# Antibody mutations at the helical surface of a Marinobacter repeat protein

A phenylalanine near the target's C terminus is the most distinctive residue of this site, an aromatic ring on a largely helical surface of mixed charged and nonpolar side chains. The target is a tetratricopeptide repeat protein, or possibly one domain of it, from an unclassified Marinobacter. The binder is an antibody Fv. All structures and binding effects described here are computational predictions, not measurements.

Target sequence: MEAAAGDAEAQTDLALLFLDADKPDLGLHWLTLAADQGHPDAMHHLSKLYIQGSGTPQNDSLGLMWLAKAAALGHVIAGEQVTALTRFRKA

Starting Fv: VH: QVQLQQWGAGLLKPSETLSLTCAVYGGSVSDDYWSWIRQPPGKGLEWIGEINHSEPPNYNPSLKSRVTISVDTSKNQFSLKLSSVTAADTAVYYCARSVRIKSVSGIDNWGQGTLVTVSS VL: DVVMTQSPLSLPVTPGEPASISCRSSQSLLNSSELNALDWYLQKPGQSPQLLIYLATFRASGVPDRFSGSGSGTDFTLKISRVEAEDVGVYYCMQGLQLPLTFGQGTKVEIK

The two are predicted to dock like this:
């Protein structure tokens, strides 16, 4: 209900339920909606789906873009991950 | 782009000291971790140890009593000494750059390798 | 020491076929930043090892898209979607979570 009404936190929660149910294509859908609204946890989860190729073909560039956005909004784990990836000289 | 060039004596007798040097180009030996790895002919890889300019070196416990890794910042080089060699130390020795971040390490650049043969 | 176990140890392939290599660690390689400290290397005949995949899934610079890494925790996989003749050599996984750094035994990929 709240997810369908556009609540980003509810959309993220719903996406995680779909990921737990091994339905990553549905998880991707709801994470995309929440990430487009600037929800940092949704951006971080979305980055993982693209990097893993879960629910979508693997796409490191798109995954890293979402990871960098989450880091820029102060997501602590995403920030640490960006630091590590930068040290491996990955653009 | 960091590049590594290594050299040293390739033929030793038992009980001698293995001594290899690695020069760093396109970067500074003061910045990263620098590693030595060895590979006996036809066998797998064994990490020997690493050094960061600002910290004490770390050595594989299996070799620690015989290994010294050093940095020479003025020459932008690092080196390996392995004392009291035996035939079991015959291997290709590689210098390498290691990346370490929050207890995650990787080896992203390797030298060309130096075969060291210890006569029996 | 963290023990790294690869399978298979020998992998004869026909060019154009897929290949898959498994790597298992004796303990989890997931660190506090949710990074898997697992790298893959290829050692082509007569050459030094070269970094292929880092942090379980990321391709190193210049590595073709046919290579992909997956897995988390203790179980990791390297896949080659369509093997080419230049892909022959020995593949090693390496754990980077704890010192000493340790490698799998290697998987020799060769044309049959």

Numbering is sequential along each chain. Binder residues are marked HC (heavy chain) or LC (light chain), and unmarked residues belong to the target.

In the starting model, the phenylalanine, F88, meets HC V99, LC Y54 and LC L55. Salt bridges join HC D32 to R87, HC K102 to E80, and LC E34 to K48. Each mutant is built on and compared with the baseline, the best design so far.

## 1. HC K102R with LC Y54W, L55Y and A60P

This mutant is predicted to bind far less strongly than the baseline. No reliable complex emerges, so its contacts are unknown. LC Y54 and LC L55 originally rest against F88, and enlarging both may crowd that ring. The arginine replacing the HC K102 partner of E80, or the proline in CDR-L2, could also contribute.

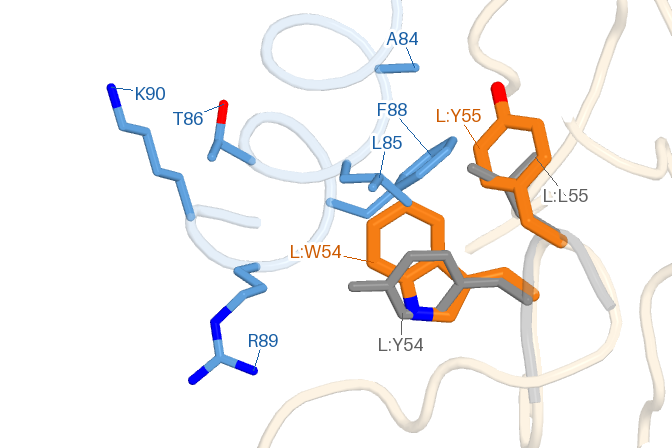
LC Y54W and L55Y near target A84, L85 and F88, with old side chains in gray, new ones in orange and target residues in blue. These views use one predicted model apiece and draw its polar contacts as dashes; the text follows the consensus of the predictions, so the two can differ.

## 2. LC Y54F and L55W

Modeling suggests that, with LC Y54F and L55W, the binder loses much of its affinity. Again it has no convincing placement. The framework residue LC Y54 gives up only a hydroxyl, so the bulky tryptophan beside F88 is the likelier cause, although neither mutation is tested alone.

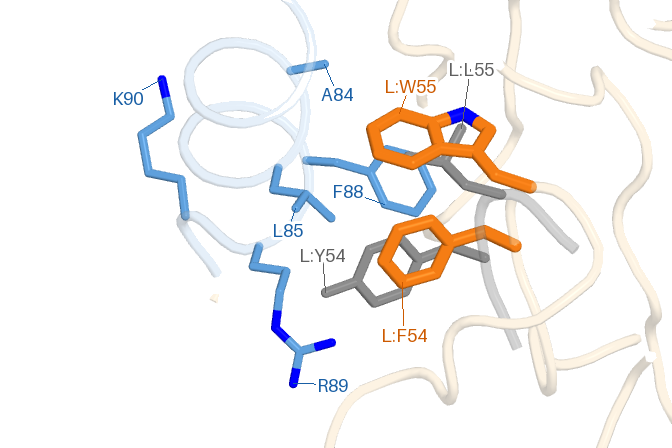
LC L55W and Y54F beside target A84, L85 and F88.

## 3. LC S33V and T57S

Following LC S33V and T57S, the complex shows impaired predicted binding. The valine still lies against E80 and keeps the backbone hydrogen bond to Q81, but cannot make the serine's hydrogen bond to E80. LC position 57 only grazes I51, Q58 and D60 with either side chain. The missing bond may matter, but the mutations are not separated.

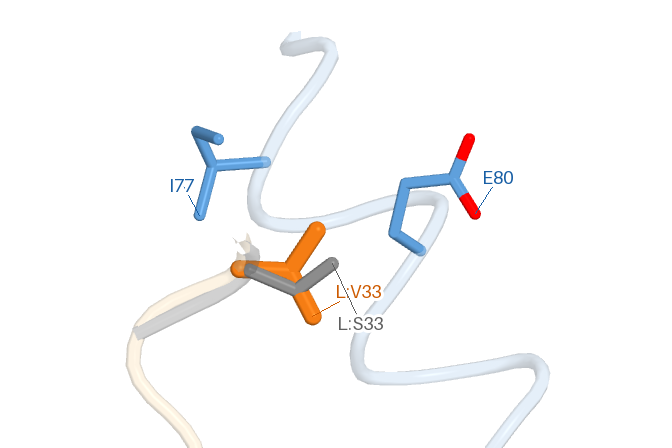
LC S33V with target I77 and E80.

## 4. HC G106Y and LC R59I

The mutant carrying HC G106Y and LC R59I is expected to bind less strongly than the baseline. The Fv docks differently: HC position 106 moves from the edge of F88 to F18, and LC position 59 from near Q58 and D60 to A5. These nonpolar contacts belong to another arrangement and do not add to the original interface.

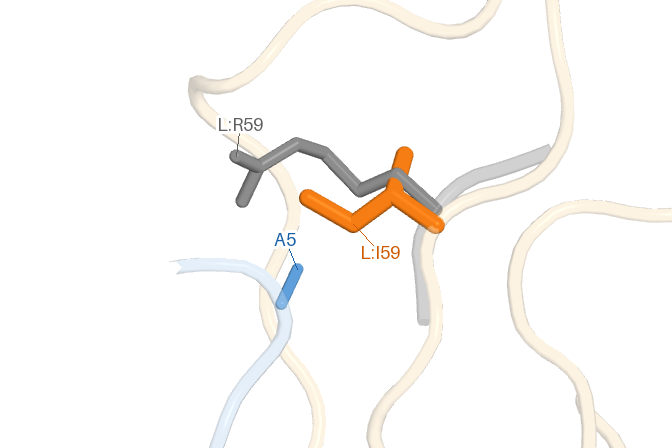
LC R59I near target A5, with the old binder superimposed on the new pose.

## 5. LC Y54H and S61P

Upon LC Y54H and S61P, the binder loses modeled affinity. The histidine still meets F88, but LC L55 shifts from F88 to L85, and the proline only brushes R89. Poorer coverage of F88 is possible, though these modest changes do not clearly explain the result.

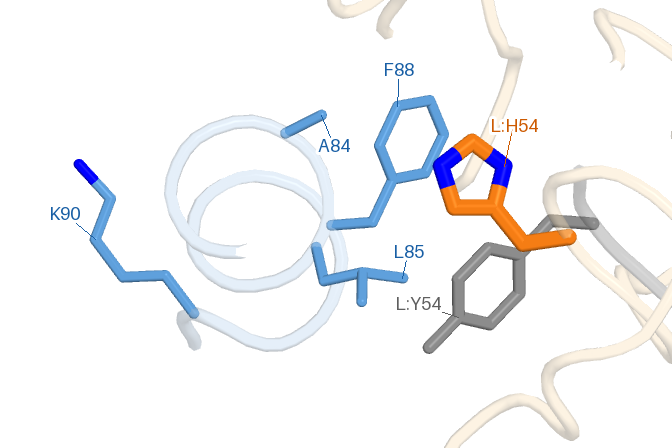
LC Y54H among target A84, L85, F88 and K90.

## 6. HC G106P and LC L35T

After HC G106P and LC L35T, predicted binding is severely impaired. The Fv cannot be placed with confidence. LC L35 normally lies against Q81, which the shorter, more polar threonine may cover poorly. Proline also removes glycine's backbone freedom close to F88 and could distort CDR-H3.

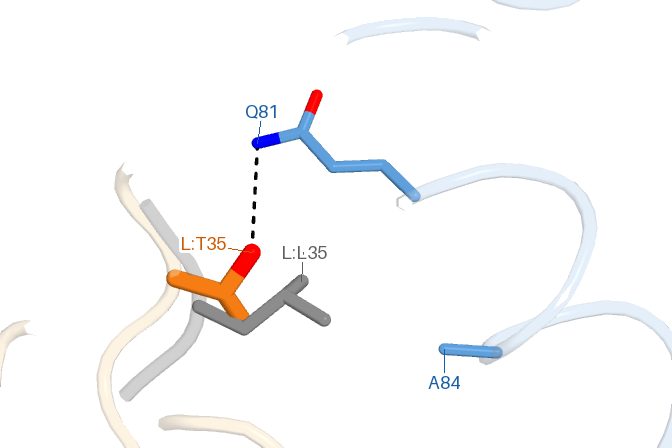
LC L35T next to target Q81 and A84.

## 7. HC G106F and LC Y54S

With HC G106F and LC Y54S, the mutant is predicted to bind about as strongly as the baseline. The new phenylalanine contacts F88 and A91, and the serine still touches F88. LC F58 also reaches that ring, while HC V99 and LC L55 leave it, the latter for L85. The HC K102–E80 salt bridge disappears, and HC R97 approaches the like-charged R87. Gains and losses appear to cancel, and the starting design remains the baseline.

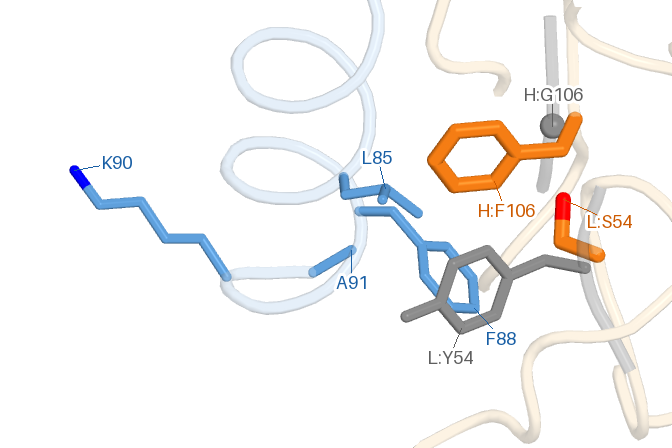
LC Y54S and HC G106F around target L85, F88 and A91.

## 8. HC I101T and LC T57Y

Modeling indicates that HC I101T and LC T57Y together raise affinity. The threonine preserves isoleucine's contacts with A84 and R87. At LC position 57, formerly at the fringe of the site, tyrosine settles against I51 and Q52 and hydrogen-bonds to Q52. A large ring with a hydroxyl suits this mixed patch and plausibly drives the gain, despite loss of the HC D32–R87 salt bridge. Both mutations enter the baseline.

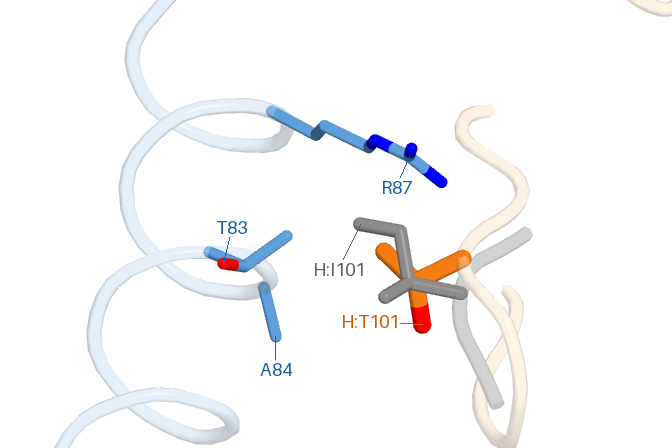
HC I101T against target T83, A84 and R87.

## 9. HC S103T and LC F58S

Following HC S103T and LC F58S, the complex shows improved computed binding. HC position 103 has no persistent target contact before or after. LC position 58 trades nonpolar packing on I51, L64 and L85 for a hydrogen bond to D60, a natural partner for a hydroxyl. HC T101 also reaches T83, and LC D39 and LC L51 meet F88, suggesting that removing the ring lets the Fv seat differently. Both mutations are carried forward.

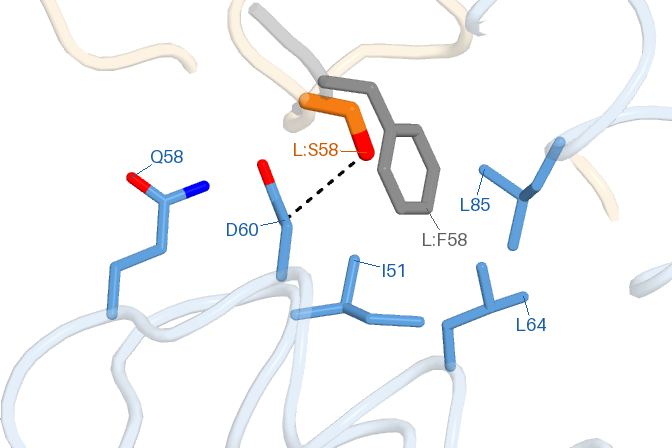
LC F58S with target I51, D60, L64 and L85.

## 10. HC N109V with LC E34Y, L35Y and Y57L

This mutant is expected to bind much less strongly than the baseline. It yields no dependable pose. Tyrosines replace the CDR-L1 residues lying on I77 and Q81, where they may be too large, and leucine removes the ring covering I51 and Q52. HC N109 makes only marginal contact with A91. No single mutation can be blamed.

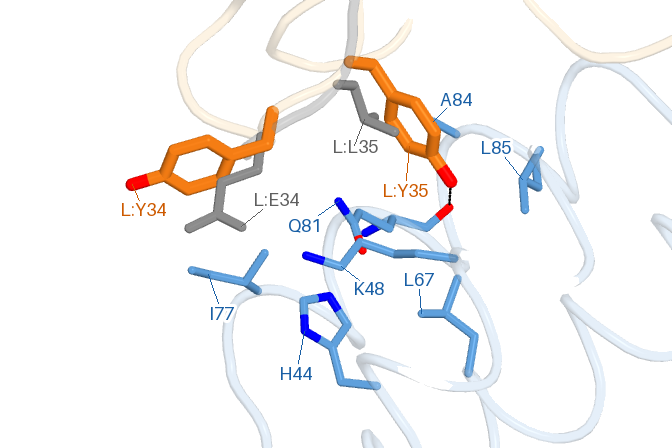
LC L35Y and E34Y near target K48, I77, Q81 and L85.

## 11. LC L35N and R59Y

With LC L35N and R59Y, the binder suffers a large loss of modeled affinity. Its position on the target is unresolved. Asparagine offers Q81 less nonpolar surface than leucine. In the baseline, LC R59 hydrogen-bonds to Q58 and, through its backbone, to D60, and tyrosine removes its positive charge near that acid. Either change could be costly.

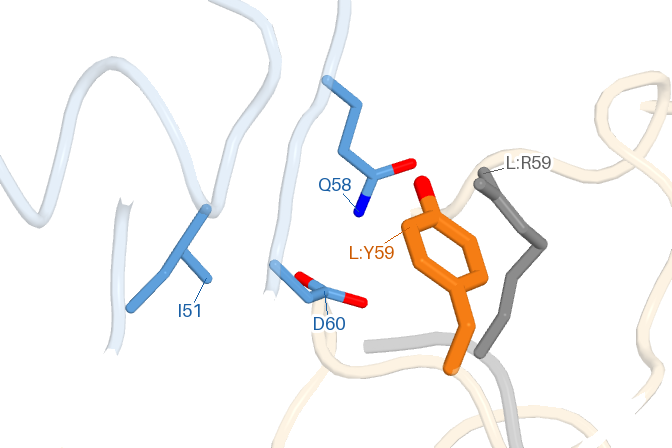
LC R59Y near target I51, Q58 and D60, with the mutant superimposed on the earlier pose.

## 12. HC R97Q, S105A and D108G with LC S33V

After these mutations, the complex shows improved predicted binding. The HC positions touch the target only lightly, around F88 and A91. HC R97Q removes a positive charge near R87 and K90, which may relieve repulsion. LC V33 gives up the serine's hydrogen bond to E80 but packs against both I77 and E80, keeping its backbone bond to Q81. Hydrogen bonds from LC E34 to Q81 and LC R59 to Q58 are lost.

LC S33V also appears in the unfavorable mutant 3, without the I77 contact, so its value may depend on context, or the gain may come from the HC. All four mutations join the baseline.

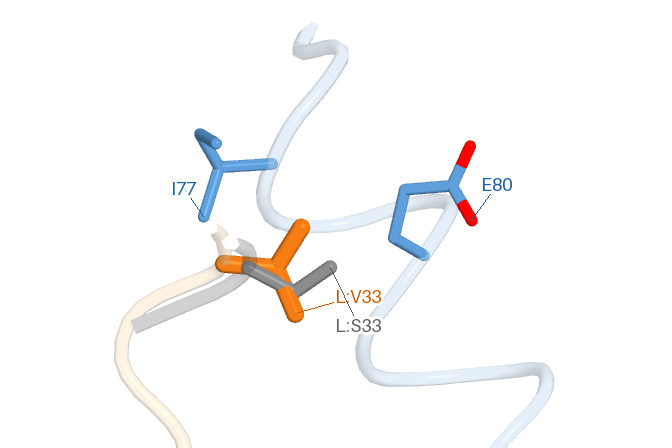
LC S33V alongside target I77 and E80.

## 13. LC V33G and Y57S

The LC V33G and Y57S mutant is predicted to bind far more weakly than the baseline. Glycine keeps the backbone bond to Q81 but leaves I77 and E80 uncovered, while serine loses the tyrosine's contacts with I51, Q52 and Q58. LC D39 and LC L55 withdraw from F88, and the HC D32–R87 salt bridge, present again in the baseline, breaks. New hydrogen bonds from HC V99 to R87 and LC Y54 to the L85 backbone apparently cannot replace so much packing.

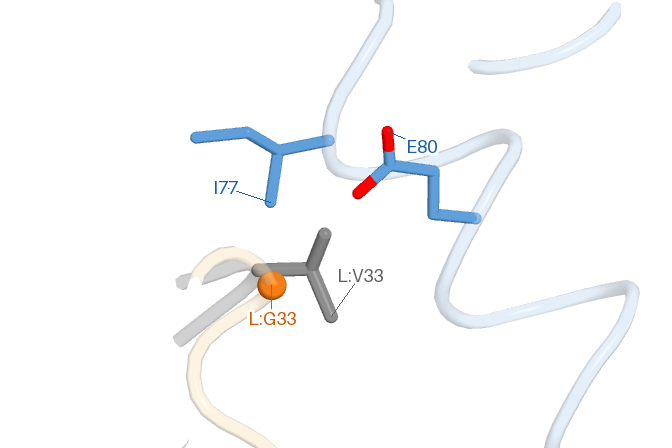
LC V33G facing target I77 and E80.

## 14. HC G106P and LC L35F

Modeling suggests that HC G106P and LC L35F sharply reduce affinity. Both sites gain contact: proline meets F88, and phenylalanine extends beyond Q81 to A84 and L85. However, HC T101 loses T83, LC V33 loses I77 and LC D39 loses F88. The larger side chains may prop the interface open, or proline may reshape CDR-H3.

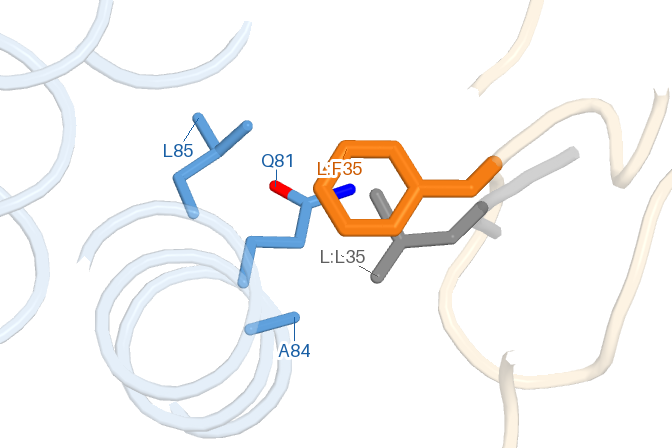
LC L35F against target Q81, A84 and L85.

## 15. LC E34Y and S58N

Following LC E34Y and S58N, computed binding is impaired. Tyrosine retains the contact with I77 but cannot form glutamate's salt bridge with K48. Asparagine loses the serine's hydrogen bond to D60 and only skims the surface. HC V104 gains contact with A84, and LC R59 bonds with Q58 and D60, but these additions seem not to offset the polar losses.

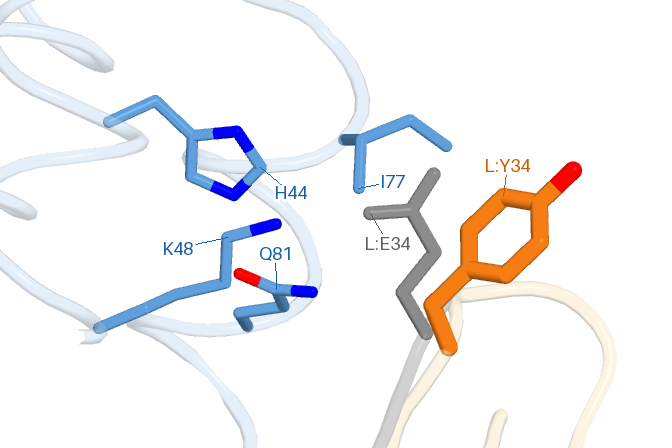
LC E34Y with target H44, K48, I77 and Q81.

## 16. HC V99D and LC V33I

With HC V99D and LC V33I, the mutant is expected to bind far less strongly than the baseline. Aspartate stays against R87 and F88 and adds a backbone hydrogen bond to R87, but forms no salt bridge. Isoleucine extends valine's packing to Q81. Despite new hydrogen bonds from LC Y54 and LC R59, the HC D32–R87 salt bridge is lost, as are the HC T101–T83 and LC D39–F88 contacts. Burying a carboxylate beside F88 is a plausible cause, though the larger isoleucine may contribute.

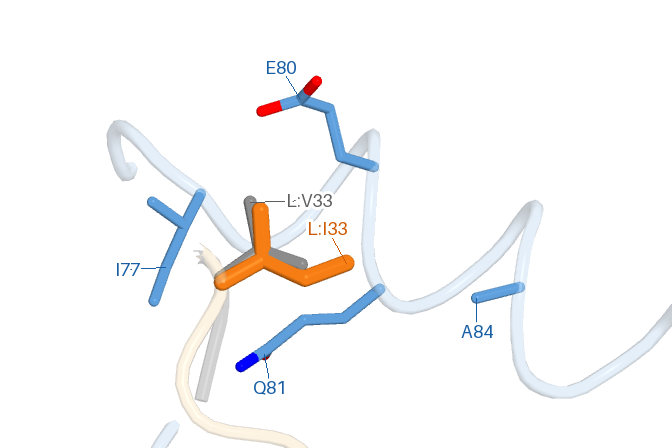
LC V33I among target I77, E80, Q81 and A84.

## What the target wants from a binder

Mutant 12 is the best design, with a confidently modeled interface and far stronger predicted binding than the starting Fv. It carries HC R97Q, I101T, S103T, S105A and D108G, and LC S33V, T57Y and F58S.

Final Fv: VH: QVQLQQWGAGLLKPSETLSLTCAVYGGSVSDDYWSWIRQPPGKGLEWIGEINHSEPPNYNPSLKSRVTISVDTSKNQFSLKLSSVTAADTAVYYCAQSVRTKTVAGIGNWGQGTLVTVSS VL: DVVMTQSPLSLPVTPGEPASISCRSSQSLLNSVELNALDWYLQKPGQSPQLLIYLAYSRASGVPDRFSGSGSGTDFTLKISRVEAEDVGVYYCMQGLQLPLTFGQGTKVEIK

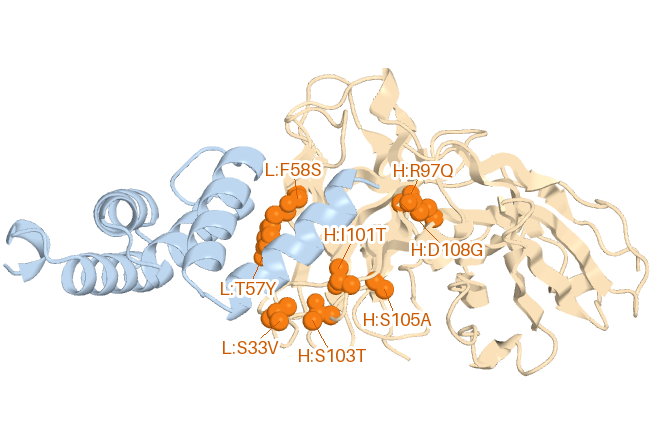
The whole final complex, with the target in pale blue, the binder in pale orange and side chains that differ from the start as orange spheres.

The predictions favor close, mostly nonpolar coverage of F88, supplied by HC V99, LC Y54 and LC L55 with LC D39 alongside. Along the same stretch of helix, they favor moderately sized side chains: HC T101 on T83, A84 and R87, LC V33 on I77 and E80, and LC L35 on Q81. Every mutant replacing that leucine fares much worse, though always with other mutations present.

Elsewhere, the models favor acids at HC 32 and LC 34 opposite R87 and K48, an aromatic ring at LC 57 over I51 and Q52, and a small hydroxyl at LC 58 facing D60. They argue against large aromatics at LC 55, proline at HC 106, an acid at HC 99, and stripping the side chains at LC 33 and LC 57 together. Because all mutations are made in combination, these preferences are inferences, and added local contact is no guarantee of better predicted binding.